Student: The target is a Spo0E-like sporulation regulatory protein from Oceanobacillus: MTDIIARFEIEKQCYIDCHLRGISAIHRGDYQEMDLCLKDARKSLIAMQNLEIEYKLHKEIKDLAQCATTGIVLQNIVDSIEQNHQQFMRSRI

The starting design is a 64-residue minibinder: SSRRHRGRSEEEEEAIREAYIILLRQNISQIRTLLSENGDKMSDEQIKLAVKLIEIAEKRIALA

Predicted starting complex, target first:
């Protein structure tokens, strides 16, 4: 999971660096380089958006797994309560 | 009740009752911990079941 976070931070830094390179290109009057910098920045933005989607999907899968596990724990507690009650009622002669 | 089948003192019967109550309190504690630690990941039906189990266990403590 920290892999997704680490990749997101790399893409964020790449996005920032692309804009800084673009500003330098504008100051030099190199508009072709500036256009390439904007294209590279867009690629990093799309990568960040995709990583955000992957993070949300990972959380959804983990929540579903925990819900199923909790259902098993609850059923075991139901069984314990009823078994102990039946034993107690039998001991009440 | 029949007096002929008795092999237990009042002390034994009280010990059995106390052990049962302890087990019920342990079940209540487990459910409360589950609600506290995992409540945001439980379905509405699971939460309702957990609350009802606490209520049943508490009533059984009172009846014991």
């Amino acid at each position: 999971m920290t892999d997704i976070i680490a990749r997101f931070e790399i893409e964020k830094q790449c996005y920032i660096d692309c804009h800084l390179r673009g500003i330098s290109a504008i100051h030099r009057g190199d508009y072709q380089e500036m256009d390439l910098c904007l294209k590279d920045a867009r690629k990093s933005l799309i990568a960040m958006q995709n990583l955000e989607i992957e993070y949300k999907l990972h959380k959804e899968i983990k929540d579903l797994a925990q819900c199923a596990t909790t259902g098993i724990v609850l059923q075991n507690i139901v069984d314990s309560i009823e078994q102990n009650h039946q034993q107690f009622m039998r001991s009440r002669i | 009740s029949s007096r002929r089948h008795r092999g237990r003192s009042e002390e034994e019967e009280e010990a059995i009752r106390e052990a049962y109550i302890i087990l019920l309190r342990q079940n209540i504690s487990q459910i409360r911990t589950l609600l506290s630690e995992n409540g945001d990941k439980m379905s509405d039906e699971q939460i309702k079941l957990a609350v009802k189990l606490i209520e049943i266990a508490e009533k059984r403590i009172a009846l014991a």

Where do they meet?

Tutor: The binder's two helices lie along a mostly helical surface, where the target offers hydrophobic V73, L74, I77, V78, I81 and F88 beside polar S80, N84 and H85. Every structure and binding outcome here is computed, and none is measured. Each design modifies the best so far, the incumbent.

Student: In the binder's first helix, Y20 rests against target N84, H85 and F88, hydrogen-bonding to H85, while L34 touches target T70, V73 and L74. Can Y20E+L34I be regarded as beneficial?

Tutor: No, it is predicted to be detrimental, and no reliable bound arrangement emerges. Glutamate may be a poor substitute for a ring beside target F88, though L34I could share the blame.

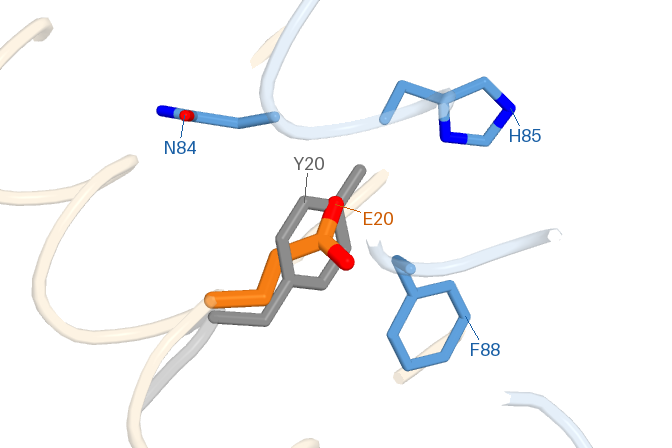
Y20E beside target N84, H85 and F88, with the old side chain gray, the new one orange and target residues blue. Each close-up shows one of several predicted models, with close polar atoms joined by dashes; the description keeps to bonds found in a majority of the models.

Student: Y20M+K41R replaces that same tyrosine and a lysine touching target D63 and Q66. My colleague thinks it binds more poorly than the incumbent. Is that true?

Tutor: No, predicted binding is comparable. In a shifted pose, M20 still meets target N84 and F88, and R41 meets target Q66. A long hydrophobic side chain can apparently stand in for the ring.

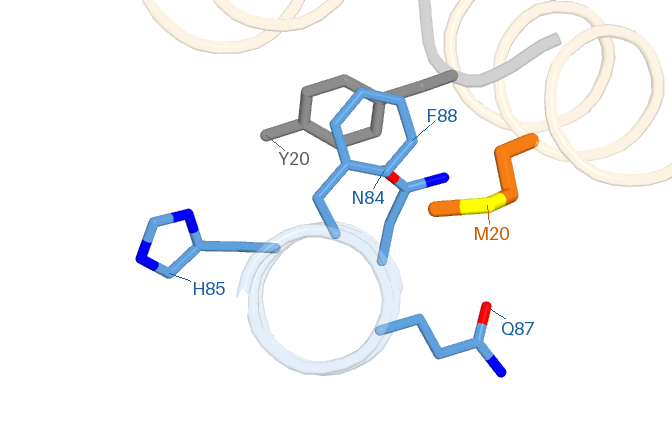
Y20M beside target N84, H85, Q87 and F88.

Student: Binder N38 hydrogen-bonds to target Q66. R60, in the second helix, forms a salt bridge with target E82 and touches H85. What affinity change is expected for N38K+R60M?

Tutor: A predicted increase, making this the incumbent. K38 has no lasting contact, but M60 nestles against target L57, I81 and H85. Hydrophobic packing there plausibly outweighs the lost salt bridge, although neither replacement is tested alone.

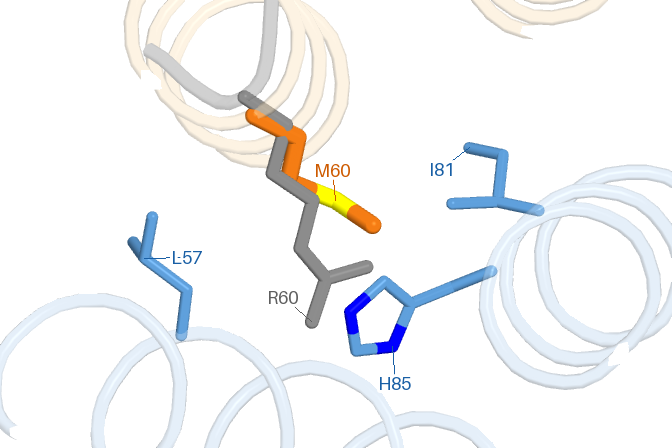
R60M among target L57, I81 and H85, with the old binder laid onto the new pose.

Student: R3, in the binder's opening loop, pairs with target E11, touches C14 and hydrogen-bonds to S44. Binder K59 lies against target L57. Is R3N+K59W beneficial?

Tutor: No, it is computed to be strongly detrimental. N3 lets go of the target, W59 meets target E52, I53 and K56, and the pose shifts. The large ring may pull the second helix out of position.

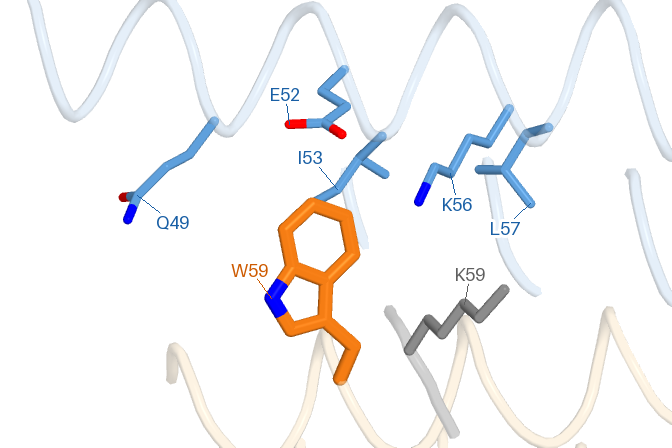
K59W near target E52, I53, K56 and L57.

Student: R3D+L49N changes that arginine again, plus a second-helix leucine touching target L64, T70 and L74. Is my colleague right to expect weaker binding?

Tutor: No, modelled binding is similar. D3 has no stable partner, and N49 keeps only target L64. The arginine's contacts seem dispensable here, which casts suspicion on K59W in the previous design.

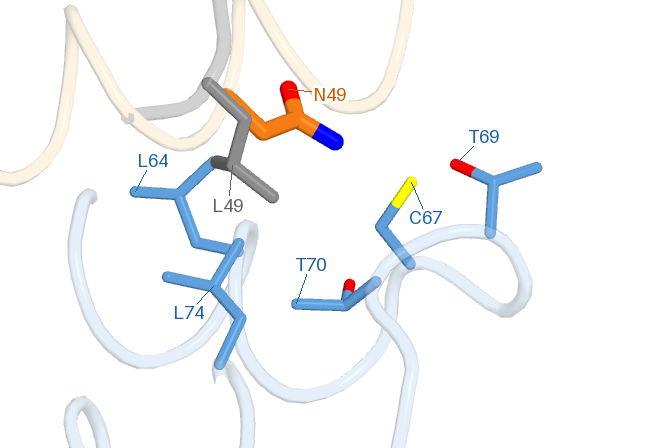
L49N near target L64, T70 and L74.

Student: Binder R6 grazes target R92 and I93, while L63, near the second helix's end, sits against target N50, I53 and E54. How should R6I+L63W change affinity?

Tutor: A decrease is predicted. I6 makes no steady contact, while W63 spreads across target I53, E54, L57, H85, F88 and R92. That broader reach does not explain the decline.

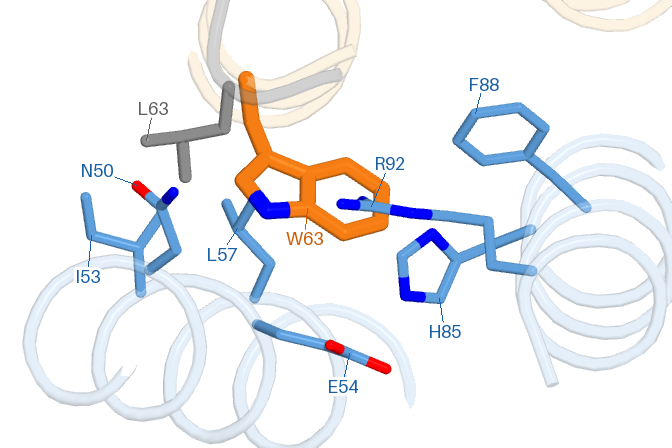
L63W among target I53, E54, L57, H85, F88 and R92.

Student: Back at the leucine facing target L64, T70 and L74, can L49I alone be considered helpful?

Tutor: Yes, predicted binding improves, and it joins the incumbent. I49 holds target L64 and L74, binder Q46 gains a hydrogen bond to the backbone of target T69, and binder I56 reaches target E60. The different branching may seat the helix better.

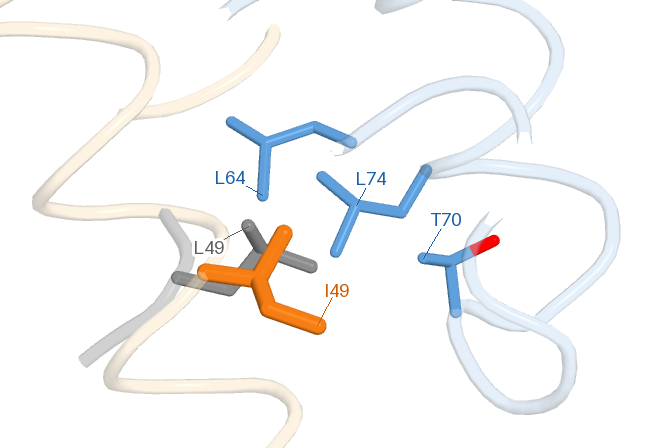
L49I beside target L64, T70 and L74.

Student: Binder R8 hydrogen-bonds to the backbone of target S91, and L53, midway along the second helix, touches target L64 and V78. Does R8F+L53F bind more poorly, as my colleague suspects?

Tutor: Yes, far more poorly in the prediction. F8 merely leans on target S91, while F53 contacts target I61, L64, A65, L74 and V78. The ring may crowd a space suited to leucine, or the lost hydrogen bond may matter.

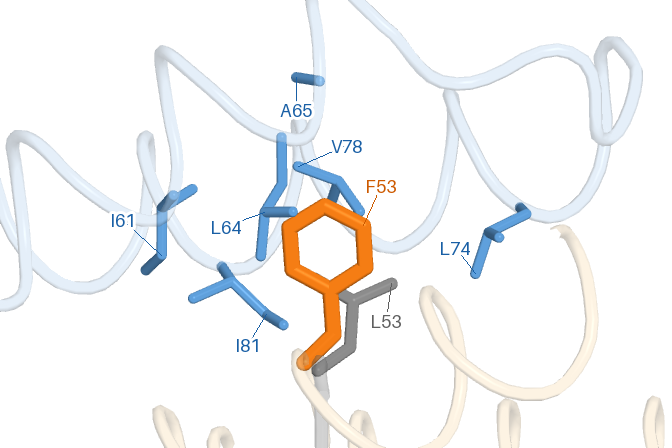
L53F among target I61, L64, A65, L74 and V78.

Student: Binder Y20 still lies against target N84, H85 and F88, and binder A50 just brushes target L74. What is expected of Y20Q+A50W?

Tutor: A large drop in predicted affinity, with no dependable pose. Glutamine gives up the aromatic surface, and tryptophan may not fit where alanine sits. Either could be responsible.

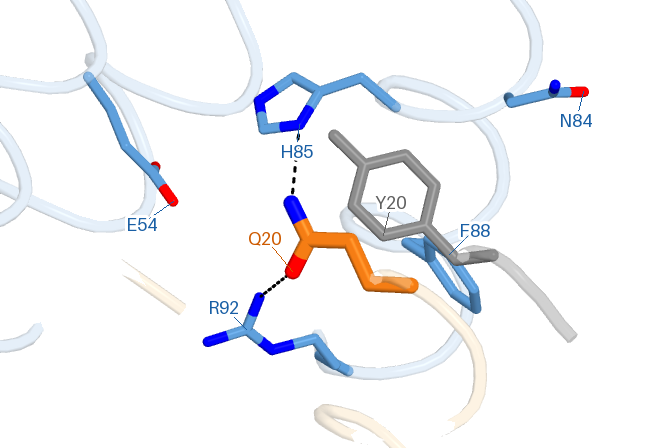
Y20Q near target N84, H85 and F88.

Student: Binder S1 hardly reaches target D40, while Q46, early in the second helix, hydrogen-bonds to the backbone of target T69. Does S1Y+Q46Y benefit engagement?

Tutor: No, it is predicted to hurt. Y1 finds target R21, and Y46 lies along target T69, T70, G71 and L74, hydrogen-bonding to T70's backbone. Binder I49 loses target L64, so the new contacts may come at the expense of existing packing.

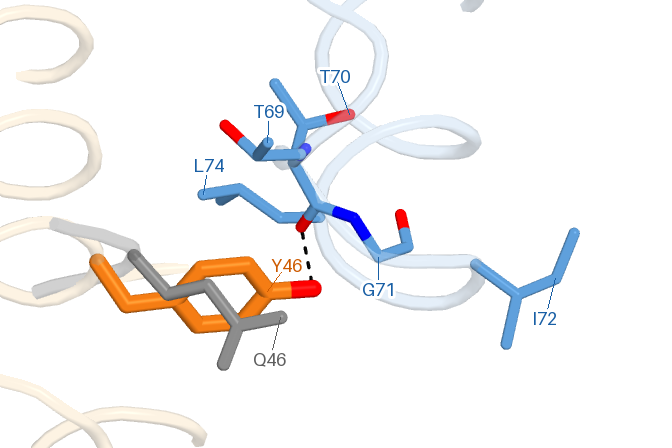
Q46Y beside target T69, T70, G71 and L74.

Student: A50L+L53Q replaces the alanine skimming target L74 and the leucine against target L64 and V78. My colleague expects weaker binding. Do you agree?

Tutor: Yes, predicted binding is much weaker, and the binder has no convincing placement. Glutamine probably suits that hydrophobic patch poorly, and leucine at 50 may add crowding.

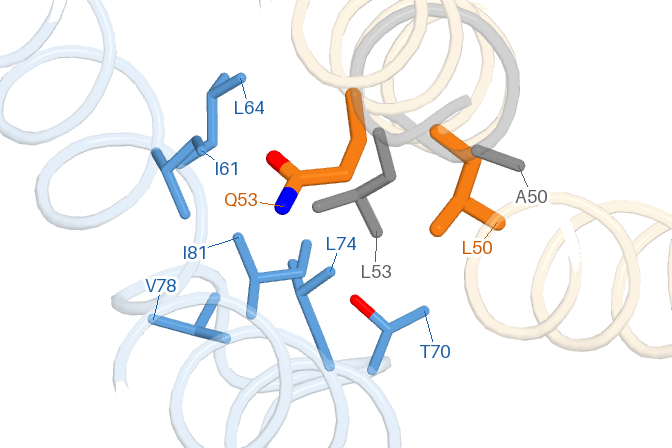
L53Q and A50L near target L64, L74, V78 and I81.

Student: Binder R4 has no regular partner, and Y20 faces target N84, H85 and F88. What affinity change is expected for R4N+Y20F?

Tutor: A computed increase, so both enter the incumbent. N4 stays free, F20 keeps the tyrosine's neighbors, and binder L24 and L53 gain target I81. The tyrosine's hydrogen bond to target H85 is already absent after N38K+R60M, so its hydroxyl may be unnecessary, though R4N could also contribute.

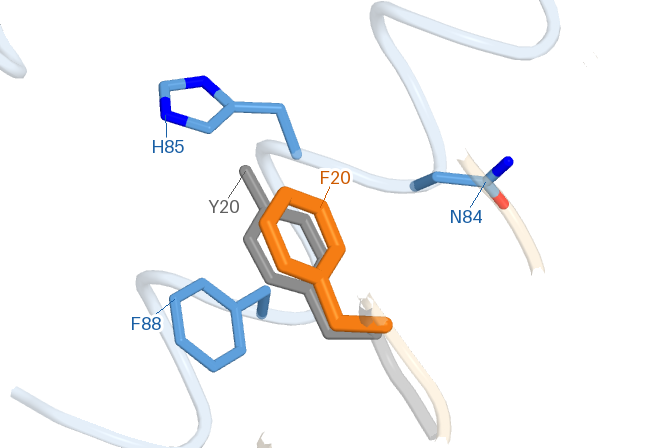
Y20F beside target N84, H85 and F88.

Student: With F20 in that spot and binder A50 now resting on target L74, can F20V+A50Y be regarded as beneficial?

Tutor: No, it is predicted to be highly detrimental, leaving no trustworthy pose. Valine may be too short to replace the ring, and tyrosine too large for position 50.

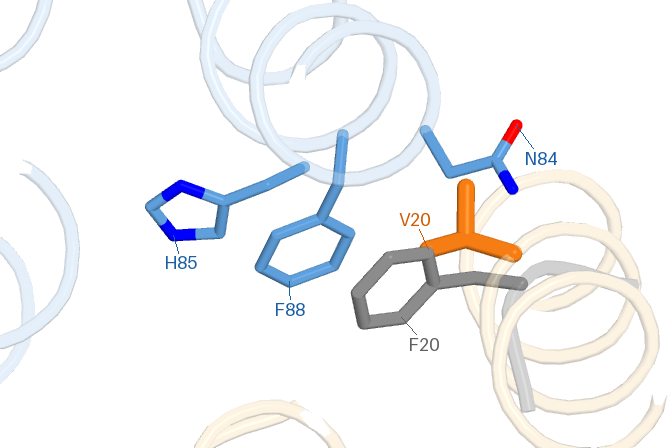
F20V near target N84, H85 and F88.

Student: H5, in the binder's loop, makes no consistent contact. Is my colleague correct that H5R weakens binding?

Tutor: No, computed binding is about the same. R5 only grazes target R7, apparently too lightly to matter, and the incumbent stays.

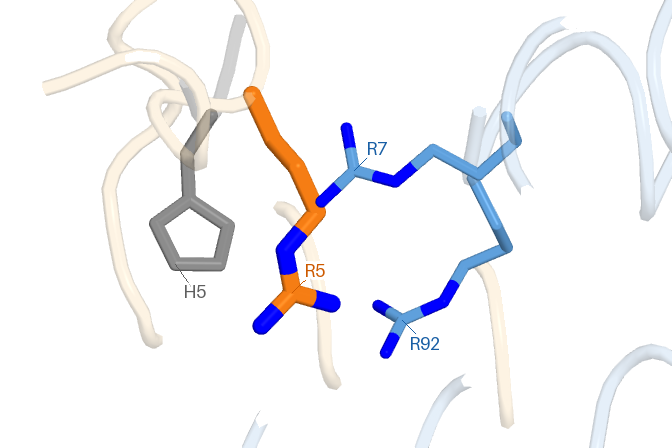
H5R near target R7 and R92.

Student: V51, in the second helix, also lacks a steady target contact. What should V51E do to affinity?

Tutor: Nothing to speak of, by the prediction. E51 is equally unengaged, presumably because this position faces away from the target.

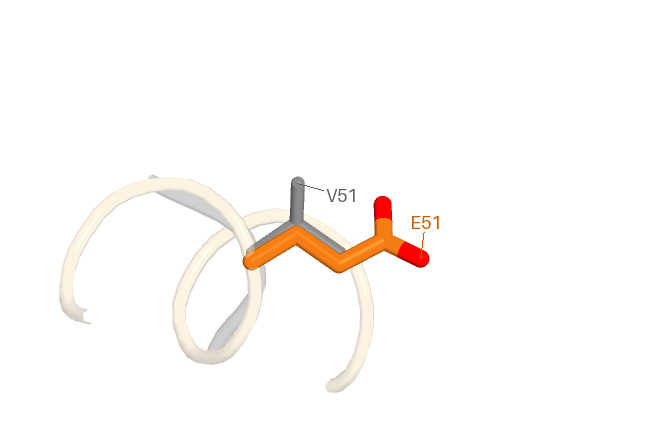
V51E, with no target residue close enough to draw.

Student: Binder H5 is still free, K59 touches target L57, and M60 touches target L57, I61, I81 and H85. Is H5R+K59M+M60L beneficial?

Tutor: Yes, it is predicted to help and becomes the incumbent. R5 meets target I93 and hydrogen-bonds to its backbone. M59 and L60 both cover target L57, with L60 also against target H85, and binder I56 gains target L57 and I61. Since H5R alone changes little, the hydrophobic cluster is the likelier cause, though the shares are unresolved.

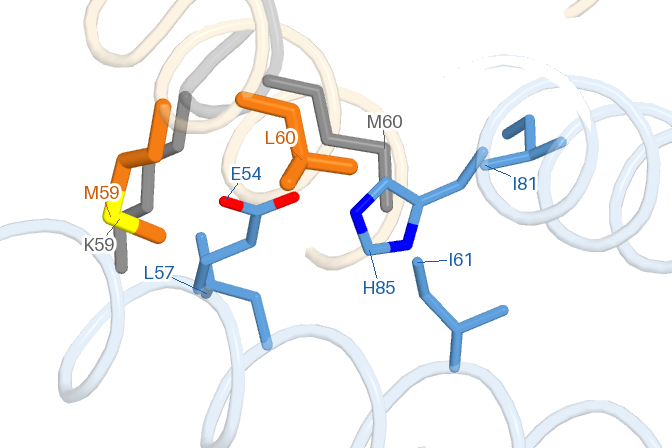
M60L and K59M near target L57, I61, I81 and H85.

Student: L60T replaces that leucine against target L57 and H85. Does it bind more poorly, as my colleague thinks?

Tutor: Yes, predicted binding falls sharply, and no credible pose remains. This single replacement suggests that threonine is too short and polar here. Even the original arginine offers a long aliphatic stretch.

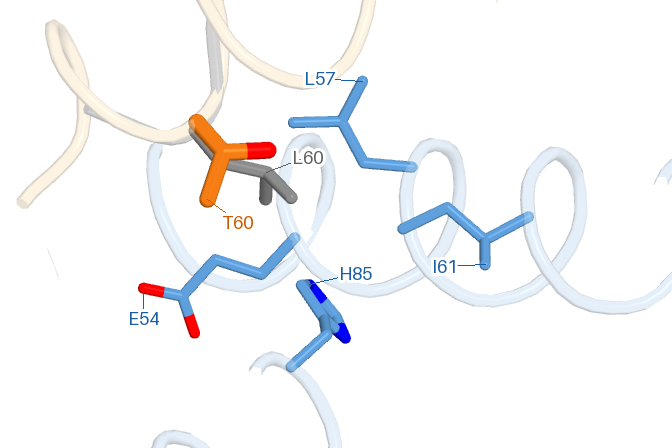
L60T near target E54, L57, I61 and H85.

Student: In the first helix, R17 skims target F88 and L34 lies on target V73 and L74. What is expected for R17Y+L34W?

Tutor: A large decrease in modelled affinity. Y17 settles on target F88 and W34 keeps the leucine's partners, while binder R3 loses its links to target R7 and D40. Added bulk may disturb the fit, but the contacts give no clear explanation.

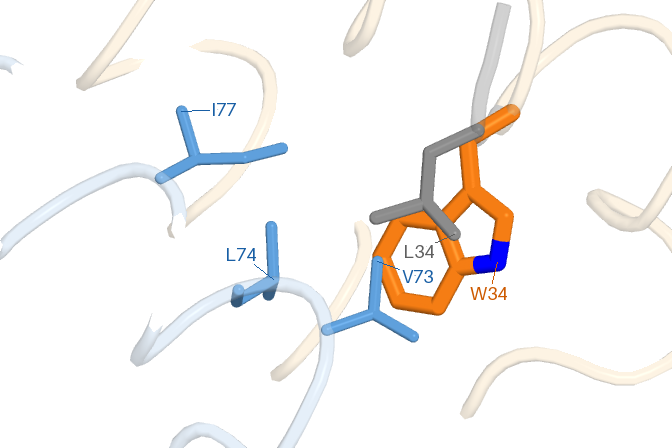
L34W beside target V73, L74 and I77.

Student: Binder R5 holds target I93, and binder I56 sits against target L57 and I61. Can R5L+I56Y be considered beneficial?

Tutor: No, the predicted harm is large. L5 moves to target R21, C37 and D40, and binder R3 loses its salt bridge to target E11. Y56 adds target H58 and I81 to the old contacts. Either loop rearrangement or crowding at 56 might account for it.

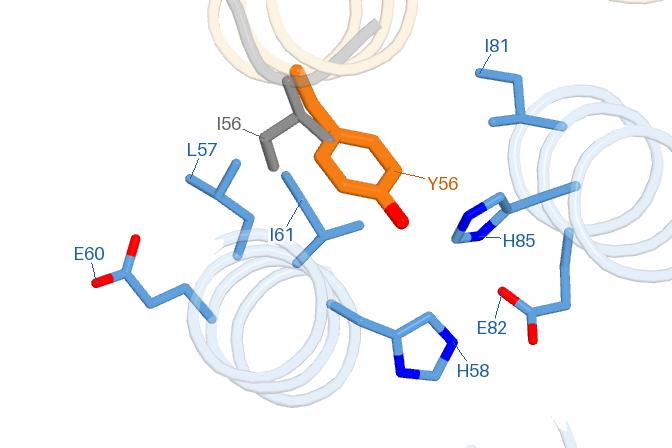
I56Y among target L57, H58, I61 and I81.

Student: Which design comes out best overall?

Tutor: The one carrying R4N+H5R+Y20F+N38K+L49I+K59M+R60L relative to the start: SSRNRRGRSEEEEEAIREAFIILLRQNISQIRTLLSEKGDKMSDEQIKIAVKLIEIAEMLIALA

It is predicted to bind far better than the starting design, with a confidently modelled interface.

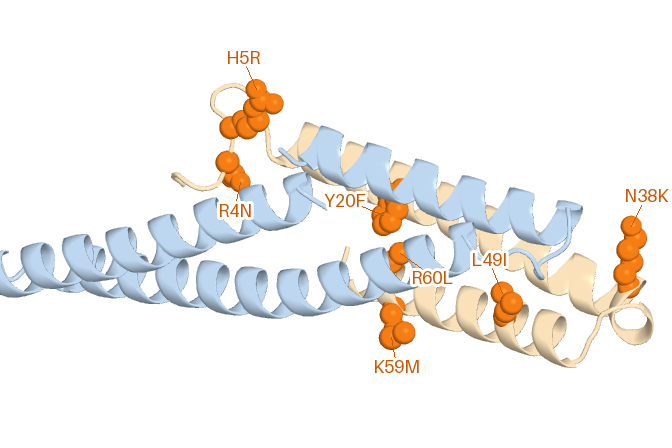
The final complex, with the target pale blue, the binder pale orange and side chains that differ from the start as orange spheres.

Student: So what does this target want from a binder?

Tutor: The predictions favor medium-sized hydrophobic side chains along the second helix: I49 and L53 against target L64 and L74, and I56, M59 and L60 around target L57. Positions 49 and 60 have the cleanest evidence, from single replacements. On the first helix, they favor phenylalanine at 20 against target N84, H85 and F88, with tyrosine or methionine tolerated, while I31 and L34 cover target I77, V73 and L74.

Polar contacts border this core in the model: binder N27 with target S80 and N84, binder Q46 with the backbone of target T69 and T70, and binder K52 with target E60. The loop arginines add contacts of less certain value.

The predictions argue against threonine at 60 and, less firmly because those replacements come in pairs, against glutamate, glutamine or valine at 20, glutamine at 53, and enlarging A50. Designs with new aromatic rings at 34, 46, 53, 56, 59 or 63 are all predicted to bind more weakly, often while touching more of the target, so a close fit appears to matter more than added bulk.